Editing an antibody Fv against a NIPSNAP domain-containing protein

The target is a NIPSNAP domain-containing protein from Paenibacillus solanacearum.

Target sequence: MCIVFVEYKIGAEHREAYVSWMRGMQAAHPQMEWYEGTEQPGLFVEIWHGLRGEPYRAMQAARRGEEVRQPEWQGWDAMVPWVPGGKDKIHIWQFEKVK

Starting heavy (HC) and light (LC) variable domains, each numbered sequentially: VH: EVQLQESGPSLVKPSQTLSLTCSVTGDSVTSHMKSWIRKFPGNKLEYMGYIWKDGGIYYHPSLKSRISITRDTSKNQYYLQLNSVTTEDTATYYCASKRGIVWGAGTTVTVSS VL: DIVLTQSPATLSVTPGDSVSLSCRASQSVKYLLHWYQQKSHESPRLLIKYIAVRLSGIPSRFSGSGSGTDFTLSINSVETEDFGMYFCQQSYSNPWTFGGGTKLEIK

Here is the predicted structure of the unmutated complex.
Amino acid sequence: MCIVFVEYKIGAEHREAYVSWMRGMQAAHPQMEWYEGTEQPGLFVEIWHGLRGEPYRAMQAARRGEEVRQPEWQGWDAMVPWVPGGKDKIHIWQFEKVK
Amino acid sequence: EVQLQESGPSLVKPSQTLSLTCSVTGDSVTSHMKSWIRKFPGNKLEYMGYIWKDGGIYYHPSLKSRISITRDTSKNQYYLQLNSVTTEDTATYYCASKRGIVWGAGTTVTVSS
Amino acid sequence: DIVLTQSPATLSVTPGDSVSLSCRASQSVKYLLHWYQQKSHESPRLLIKYIAVRLSGIPSRFSGSGSGTDFTLSINSVETEDFGMYFCQQSYSNPWTFGGGTKLEIK
């Protein structure tokens, strides 16, 4: 099975807005797990279960600020101003389970 | 700076076709979703339809039989055509882009004999 | 079509008051709920997208909250330039629809 790993930092001054926004996003995407670094405050990780193919490409496009038609992927670029270094510092990788 | 400006007739007779143009400056007509929205007397707003960056189109079901939205990249414009108008089509018509971040100033169209 | 019901229809206040405007959806729109302001003789202006994300240049006295079917636009300490119409709009389901609006007027 695959996961998609998303990693970024959130500026301390934006944490409250980010957390409020991400609670709504997580509620709409139950396949995503949301974590913060235990020794790295402001470092966040998302783990998406089973995200592949067109949904995966749509999620990547949405994070880069590209317009996507799929409602479930709209609005993900709202986080970009909160990330130090912008969209290029939102790291996205797909991993497959080692058999 | 992205700007949108509507142009076309302010008065159209019933049964005629309403044709409006949206001129886009500061961005390409194909860069973001483009839409037509109208505001009726009494402050009701309605999305009439939208054309996505890739050319995909959605029309409001109540208008689908008589609406057309097209674009012309060489003129950097997109268009509304609404056939067989009635007095119920009297409204202020807006073009908009970026899912409502950018709006034209609006143009009032009256449908009357 | 998803119906958005806004209440109250009219809200009369004095500058400096804090107010809340309600929008209720006939079915869940998830987080795809947005707020517009429209003053007389102006085009609609997007204030808040995706429940709570303020657009650039929108004063911090505007905030949004809610989830699913129940949403609120809050204005902390209303200023004279805030009077006008406020609309919620959903982009979850086609056709995209607006609420009937709330008029914010001076008492």

None of these binders has been made or assayed, so all structures and effects on binding are computed predictions.

The first mutant pairs HC D54L with LC Y31V, and the predicted change in binding is a large decrease. In the starting design, HC D54 in CDR-H2 forms a salt bridge with target R69. LC Y31 in CDR-L1 lies against target M25, A28 and H29 and hydrogen-bonds to the backbone of E72 and Q74. Leucine has no charge to offer, and valine has neither the reach nor the hydroxyl of tyrosine. The mutant cannot be placed reliably on the target, and either loss could be responsible.

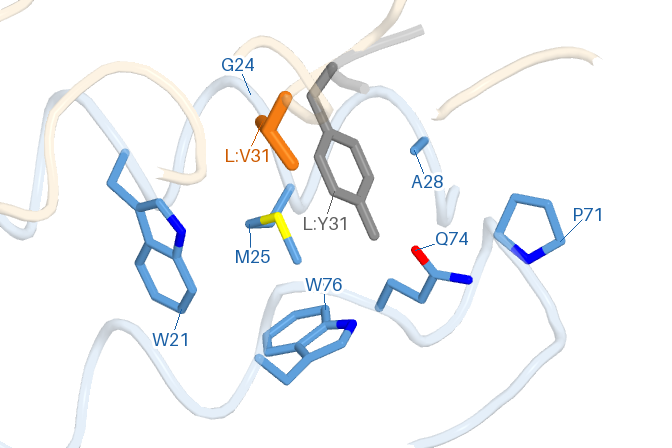
LC Y31V near target M25, A28, P71 and Q74, with the old side chain in gray, the new one in orange and target residues in blue. Dashes in these pictures mark polar contacts in a single prediction; the discussion ignores those that don't recur across predictions.

Next come LC S91A and LC Y92F, both in CDR-L3. The bottom line is that predicted binding is essentially unaffected. Position 91 only grazes target P71 and Q74, and position 92 only grazes P71, before and after the edits. Each edit removes a hydroxyl that seems to have little to do here. The starting design stays in place.

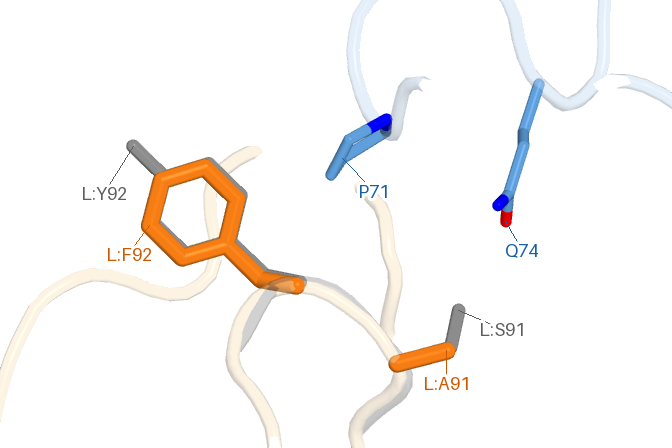
LC S91A and LC Y92F beside target P71 and Q74.

If LC Y50G is built into the starting design, the target is expected to find it a much looser partner. This CDR-L2 tyrosine rests on the target loop at Q74 and G75 and hydrogen-bonds to the G75 backbone, whereas glycine keeps no stable contact. LC L32 now reaches Q74 and LC K49 forms a salt bridge with target D77, but these apparently cannot replace a broad ring lying on the loop.

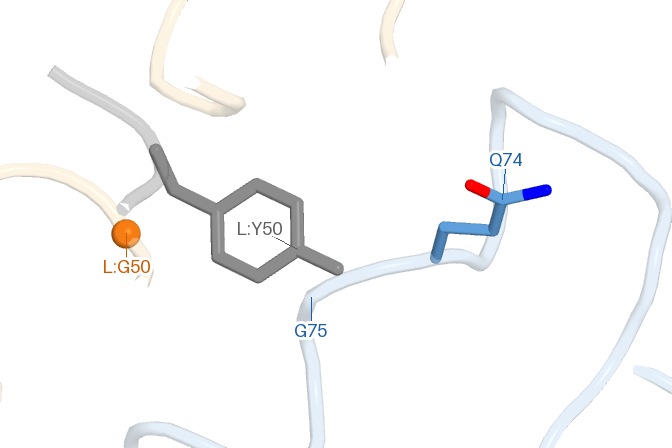
LC Y50G beside target Q74 and G75.

Combining HC M33K with LC L32Y also gives a large computed decrease in binding. HC M33 in CDR-H1 makes a backbone hydrogen bond with target E67, and LC L32 in CDR-L1 sits against target P71. The mutant has no dependable binding geometry, so there are no new contacts to read. Lysine might look a natural partner for E67, but its effect cannot be separated from that of the bulky tyrosine.

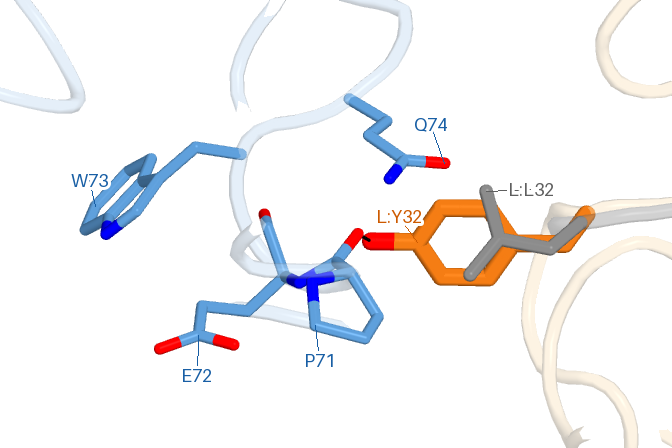
LC L32Y with target P71, E72, W73 and Q74.

For LC L32N alone, the upshot is improved predicted binding. Where leucine simply leans on target P71, asparagine hydrogen-bonds to its backbone. A short amide probably suits this spot because it can satisfy the proline carbonyl without adding bulk. LC Y31 gains its own hydrogen bond to the P71 backbone, LC V53 meets target W21, and HC K53 makes a backbone hydrogen bond with E67, although LC Y50 loses its bond to G75. This becomes the best design so far.

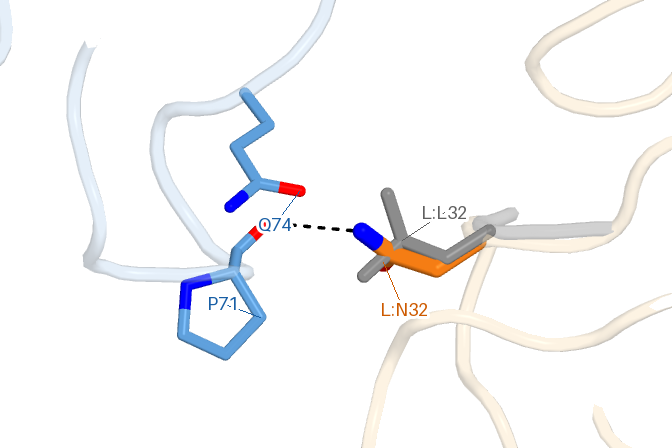
LC L32N with target P71 and Q74.

With HC R99L added in CDR-H3, the target should find the Fv a tighter partner, according to the prediction. At the start this arginine forms a salt bridge with target E67 and hydrogen bonds with V68 and Q74, but in the best design so far it merely brushes V68 and Q74. Leucine settles against E67, as do HC H32 and HC M33. The HC K53 bond to E67 goes, along with the contacts of LC V53 with W21 and LC Y92 with P71. My reading is that an underused charge is traded for closer packing around the glutamate. The edit is carried forward alongside LC L32N.

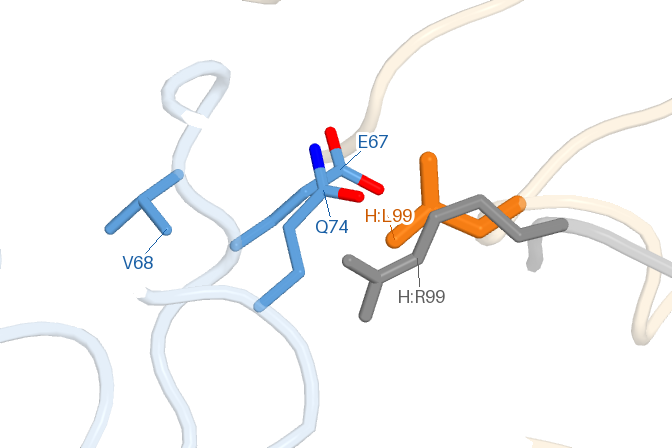
HC R99L with target E67, V68 and Q74.

LC Y50F brings no appreciable change in modelled binding. Phenylalanine covers target Q74 and G75 just as tyrosine does. The hydrogen bond to G75 has already gone in this background, which suggests that the ring does the work and the hydroxyl is dispensable. The best design so far keeps its tyrosine.

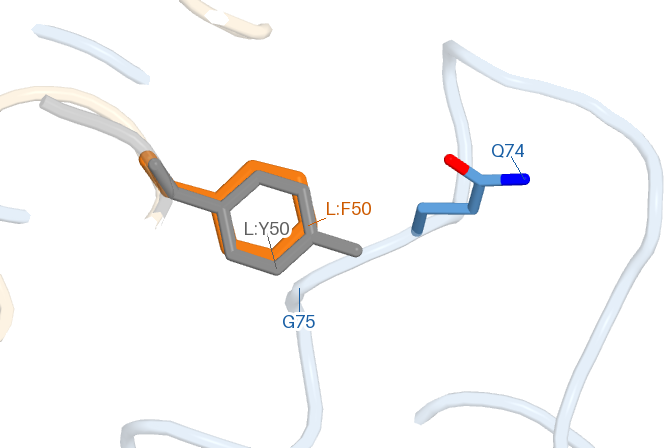
LC Y50F against target Q74 and G75.

For HC K98L together with LC Y50A, the verdict is much poorer predicted binding. HC K98 in CDR-H3 makes only glancing contact with target E67, while LC Y50 covers Q74 and G75. No trustworthy complex emerges for the mutant. Given the glycine result, I suspect the missing ring, though removing a positive charge near E67 may contribute.

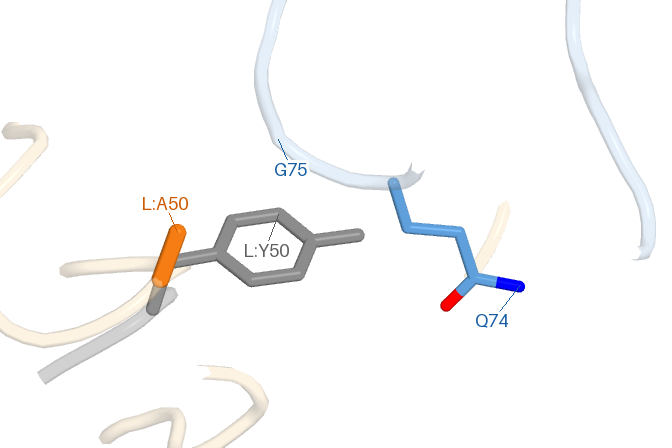
LC Y50A beside target Q74 and G75.

Put LC N32Y into the best design so far, and the target is predicted to hold it far more loosely. Tyrosine replaces the amide that bonds to the target P71 backbone, and the Fv no longer has a well-defined position on the target. This time the tyrosine is the only edit. Since leucine is accommodated here without that hydrogen bond, the likelier problem is that the ring is too large.

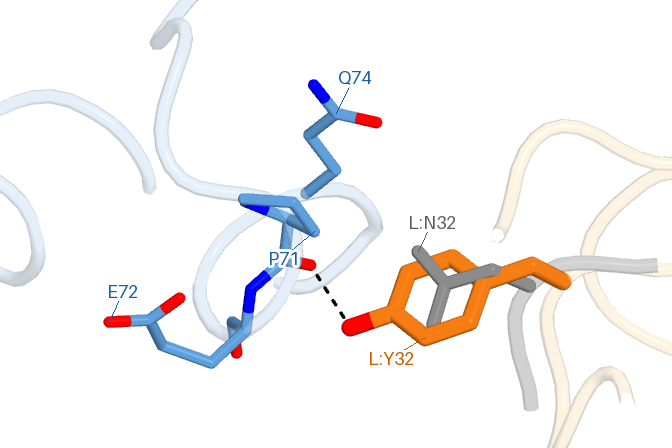
LC N32Y with target P71, E72 and Q74.

With HC G56K and LC Y31D, computed binding decreases sharply. HC G56 in CDR-H2 lies at the fringe of target R69. LC Y31 by now rests on target M25 and A28 and hydrogen-bonds to the backbone of P71, E72 and Q74. The mutant yields no credible placement. Aspartate would bring a short, charged group to a nonpolar helix face, and lysine would bring like charge close to R69, so either edit could do harm.

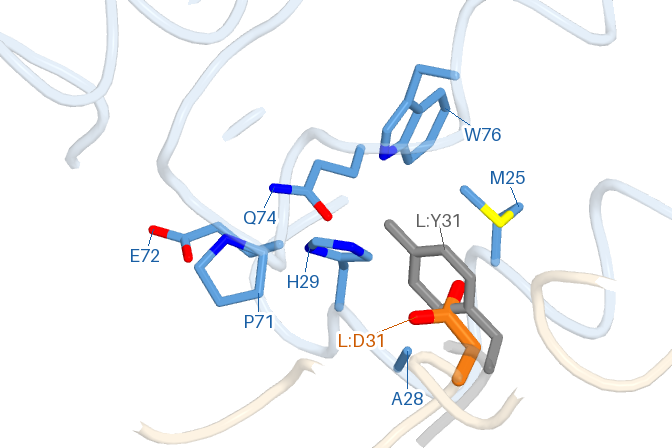
LC Y31D among target M25, A28, P71, E72 and Q74.

The bottom line on LC Y50R is far poorer binding in the model. Arginine keeps the contact with target G75 but gives up Q74. The disturbance extends to LC Y31, which loses A28 and its hydrogen bonds to the P71 and E72 backbone, while LC Y92 regains P71. A long, flexible side chain seems a poor substitute for the ring, which may also help seat CDR-L1.

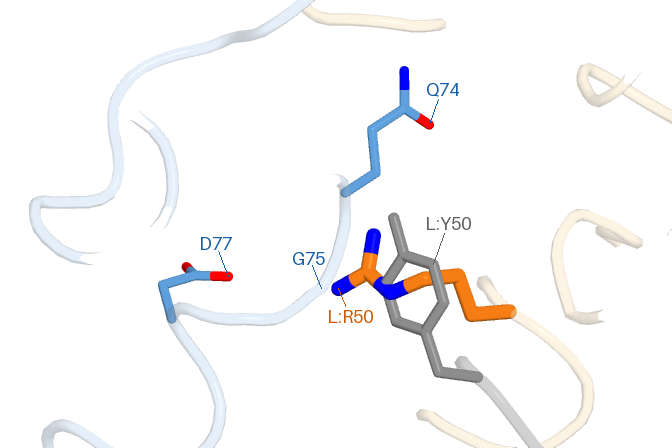
LC Y50R with target Q74, G75 and D77.

If LC Y31P and LC Y50H go in together, the expected result is a much looser partner for the target. Proline still touches target M25 but loses A28 and all the tyrosine's hydrogen bonds to the target backbone. Histidine stays on Q74 and G75, and LC K49 picks up a salt bridge with D77. The contacts point toward position 31 as the main cost, although the pairing does not clear histidine.

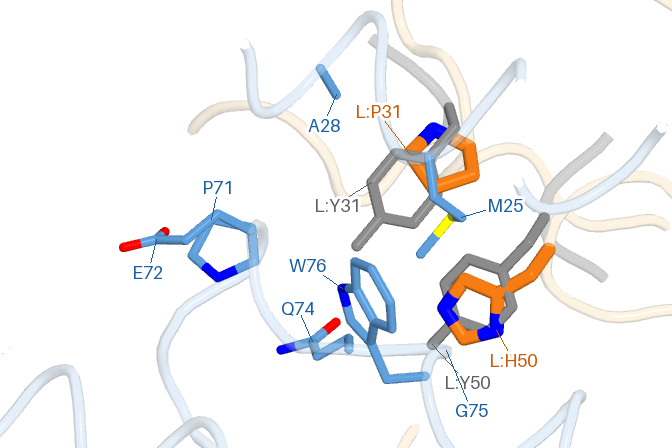
LC Y31P and LC Y50H with target M25, A28, P71, E72, Q74 and G75.

For HC W52Y in CDR-H2, the predicted change in binding is a decrease. Tryptophan spans target E67 and R69, whereas tyrosine reaches only R69, and HC M33 also stops packing against E67. The larger indole presumably covers this charged loop better and supports its neighbour, so tryptophan stays.

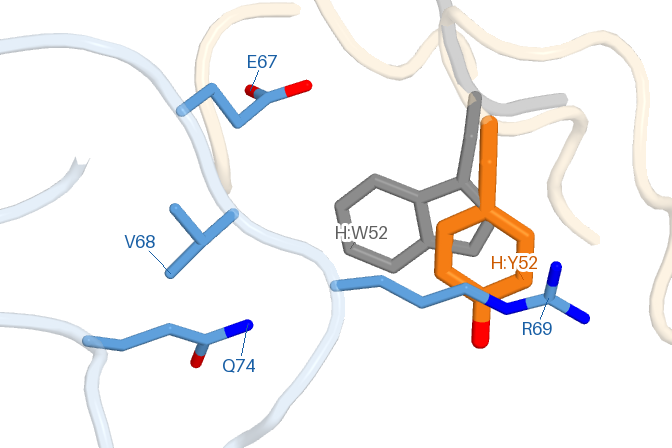
HC W52Y with target E67, V68 and R69.

HC H32R with LC A52V comes out with improved predicted binding. In CDR-H1, arginine keeps the histidine's contact with target E67 and reaches on to hydrogen-bond with the G65 backbone. In CDR-L2, alanine has no lasting target contact, but valine meets W21, and neighbouring LC V53 returns to that tryptophan too. A long hydrogen-bond donor suits an acidic loop, and extra nonpolar surface suits an indole, so either or both may help. Both edits join the best design so far.

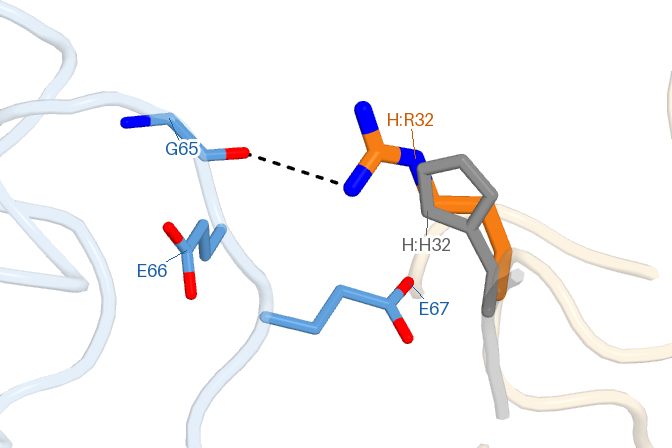
HC H32R with target G65, E66 and E67.

With HC K98R installed, the target is expected to find the Fv much the same partner. Arginine, like lysine, only skims target E67. LC Y31 gains packing against Q74 and LC S91 a hydrogen bond to it, but these additions bring no clear benefit. The edit is not kept.

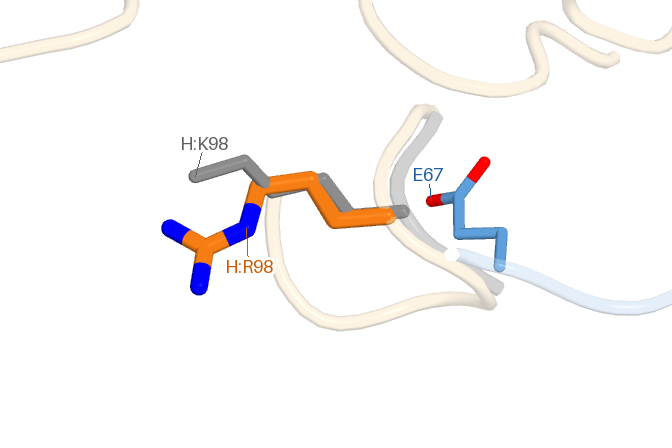
HC K98R near target E67.

LC Y31A with LC V53T produces a large decrease in predicted binding. Alanine scarcely reaches target M25 and loses A28 and the hydrogen bonds to P71, E72 and Q74. Valine at LC 53 contacts target W21 and A78, but the more polar threonine only grazes A78. HC R32 also loses its bond to G65, and a new hydrogen bond from LC Y50 to Q74 does not make up the difference. Both edits remove nonpolar contact, so I cannot apportion the cost.

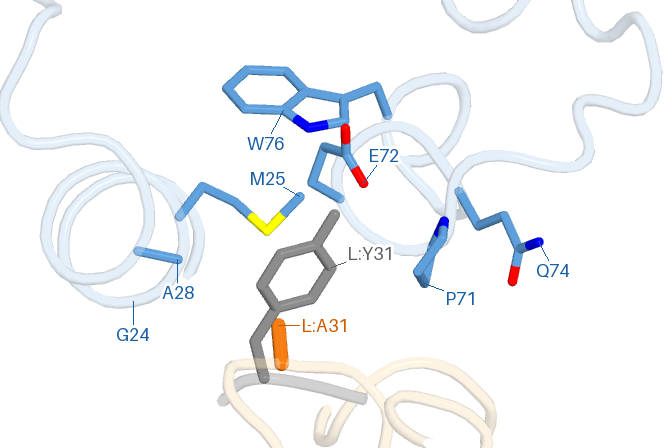
LC Y31A among target M25, A28, P71, E72 and Q74.

The best design overall carries HC H32R, HC R99L, LC L32N and LC A52V. Its interface is modelled with confidence, and it is predicted to bind far better than the starting Fv.

Final sequence: VH: EVQLQESGPSLVKPSQTLSLTCSVTGDSVTSRMKSWIRKFPGNKLEYMGYIWKDGGIYYHPSLKSRISITRDTSKNQYYLQLNSVTTEDTATYYCASKLGIVWGAGTTVTVSS VL: DIVLTQSPATLSVTPGDSVSLSCRASQSVKYNLHWYQQKSHESPRLLIKYIVVRLSGIPSRFSGSGSGTDFTLSINSVETEDFGMYFCQQSYSNPWTFGGGTKLEIK

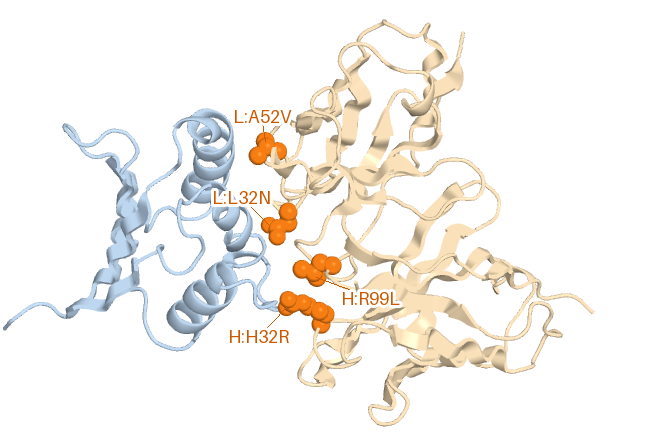
The whole final complex, with the target in pale blue, the binder in pale orange and side chains that differ from the start as orange spheres.

On the light chain, the predictions favor tyrosine at LC 31, bridging the target's M25 and A28 helix face and the backbone of P71, E72 and Q74. Every mutant replacing it fares much worse, though each carries a second edit. They favor a compact amide at LC 32 for the P71 backbone, and tyrosine or phenylalanine at LC 50 over Q74 and G75. Valines at LC 52 and 53 suit the nonpolar patch at W21 and A78, while the hydroxyls at LC 91 and 92 appear optional.

On the heavy chain, the predictions favor covering the target loop from G65 to R69. HC R32 bonds to G65 and joins HC M33 against E67, while HC W52 and D54 engage R69 through packing and a salt bridge, although the aspartate is never edited alone. Leucine is preferred to arginine at HC 99, even though it is not among the final design's main contacts. The changes to avoid are a bulky ring at LC 32, a tiny side chain or arginine at LC 50, a smaller ring at HC 52 and, most likely, loss of the LC 31 tyrosine.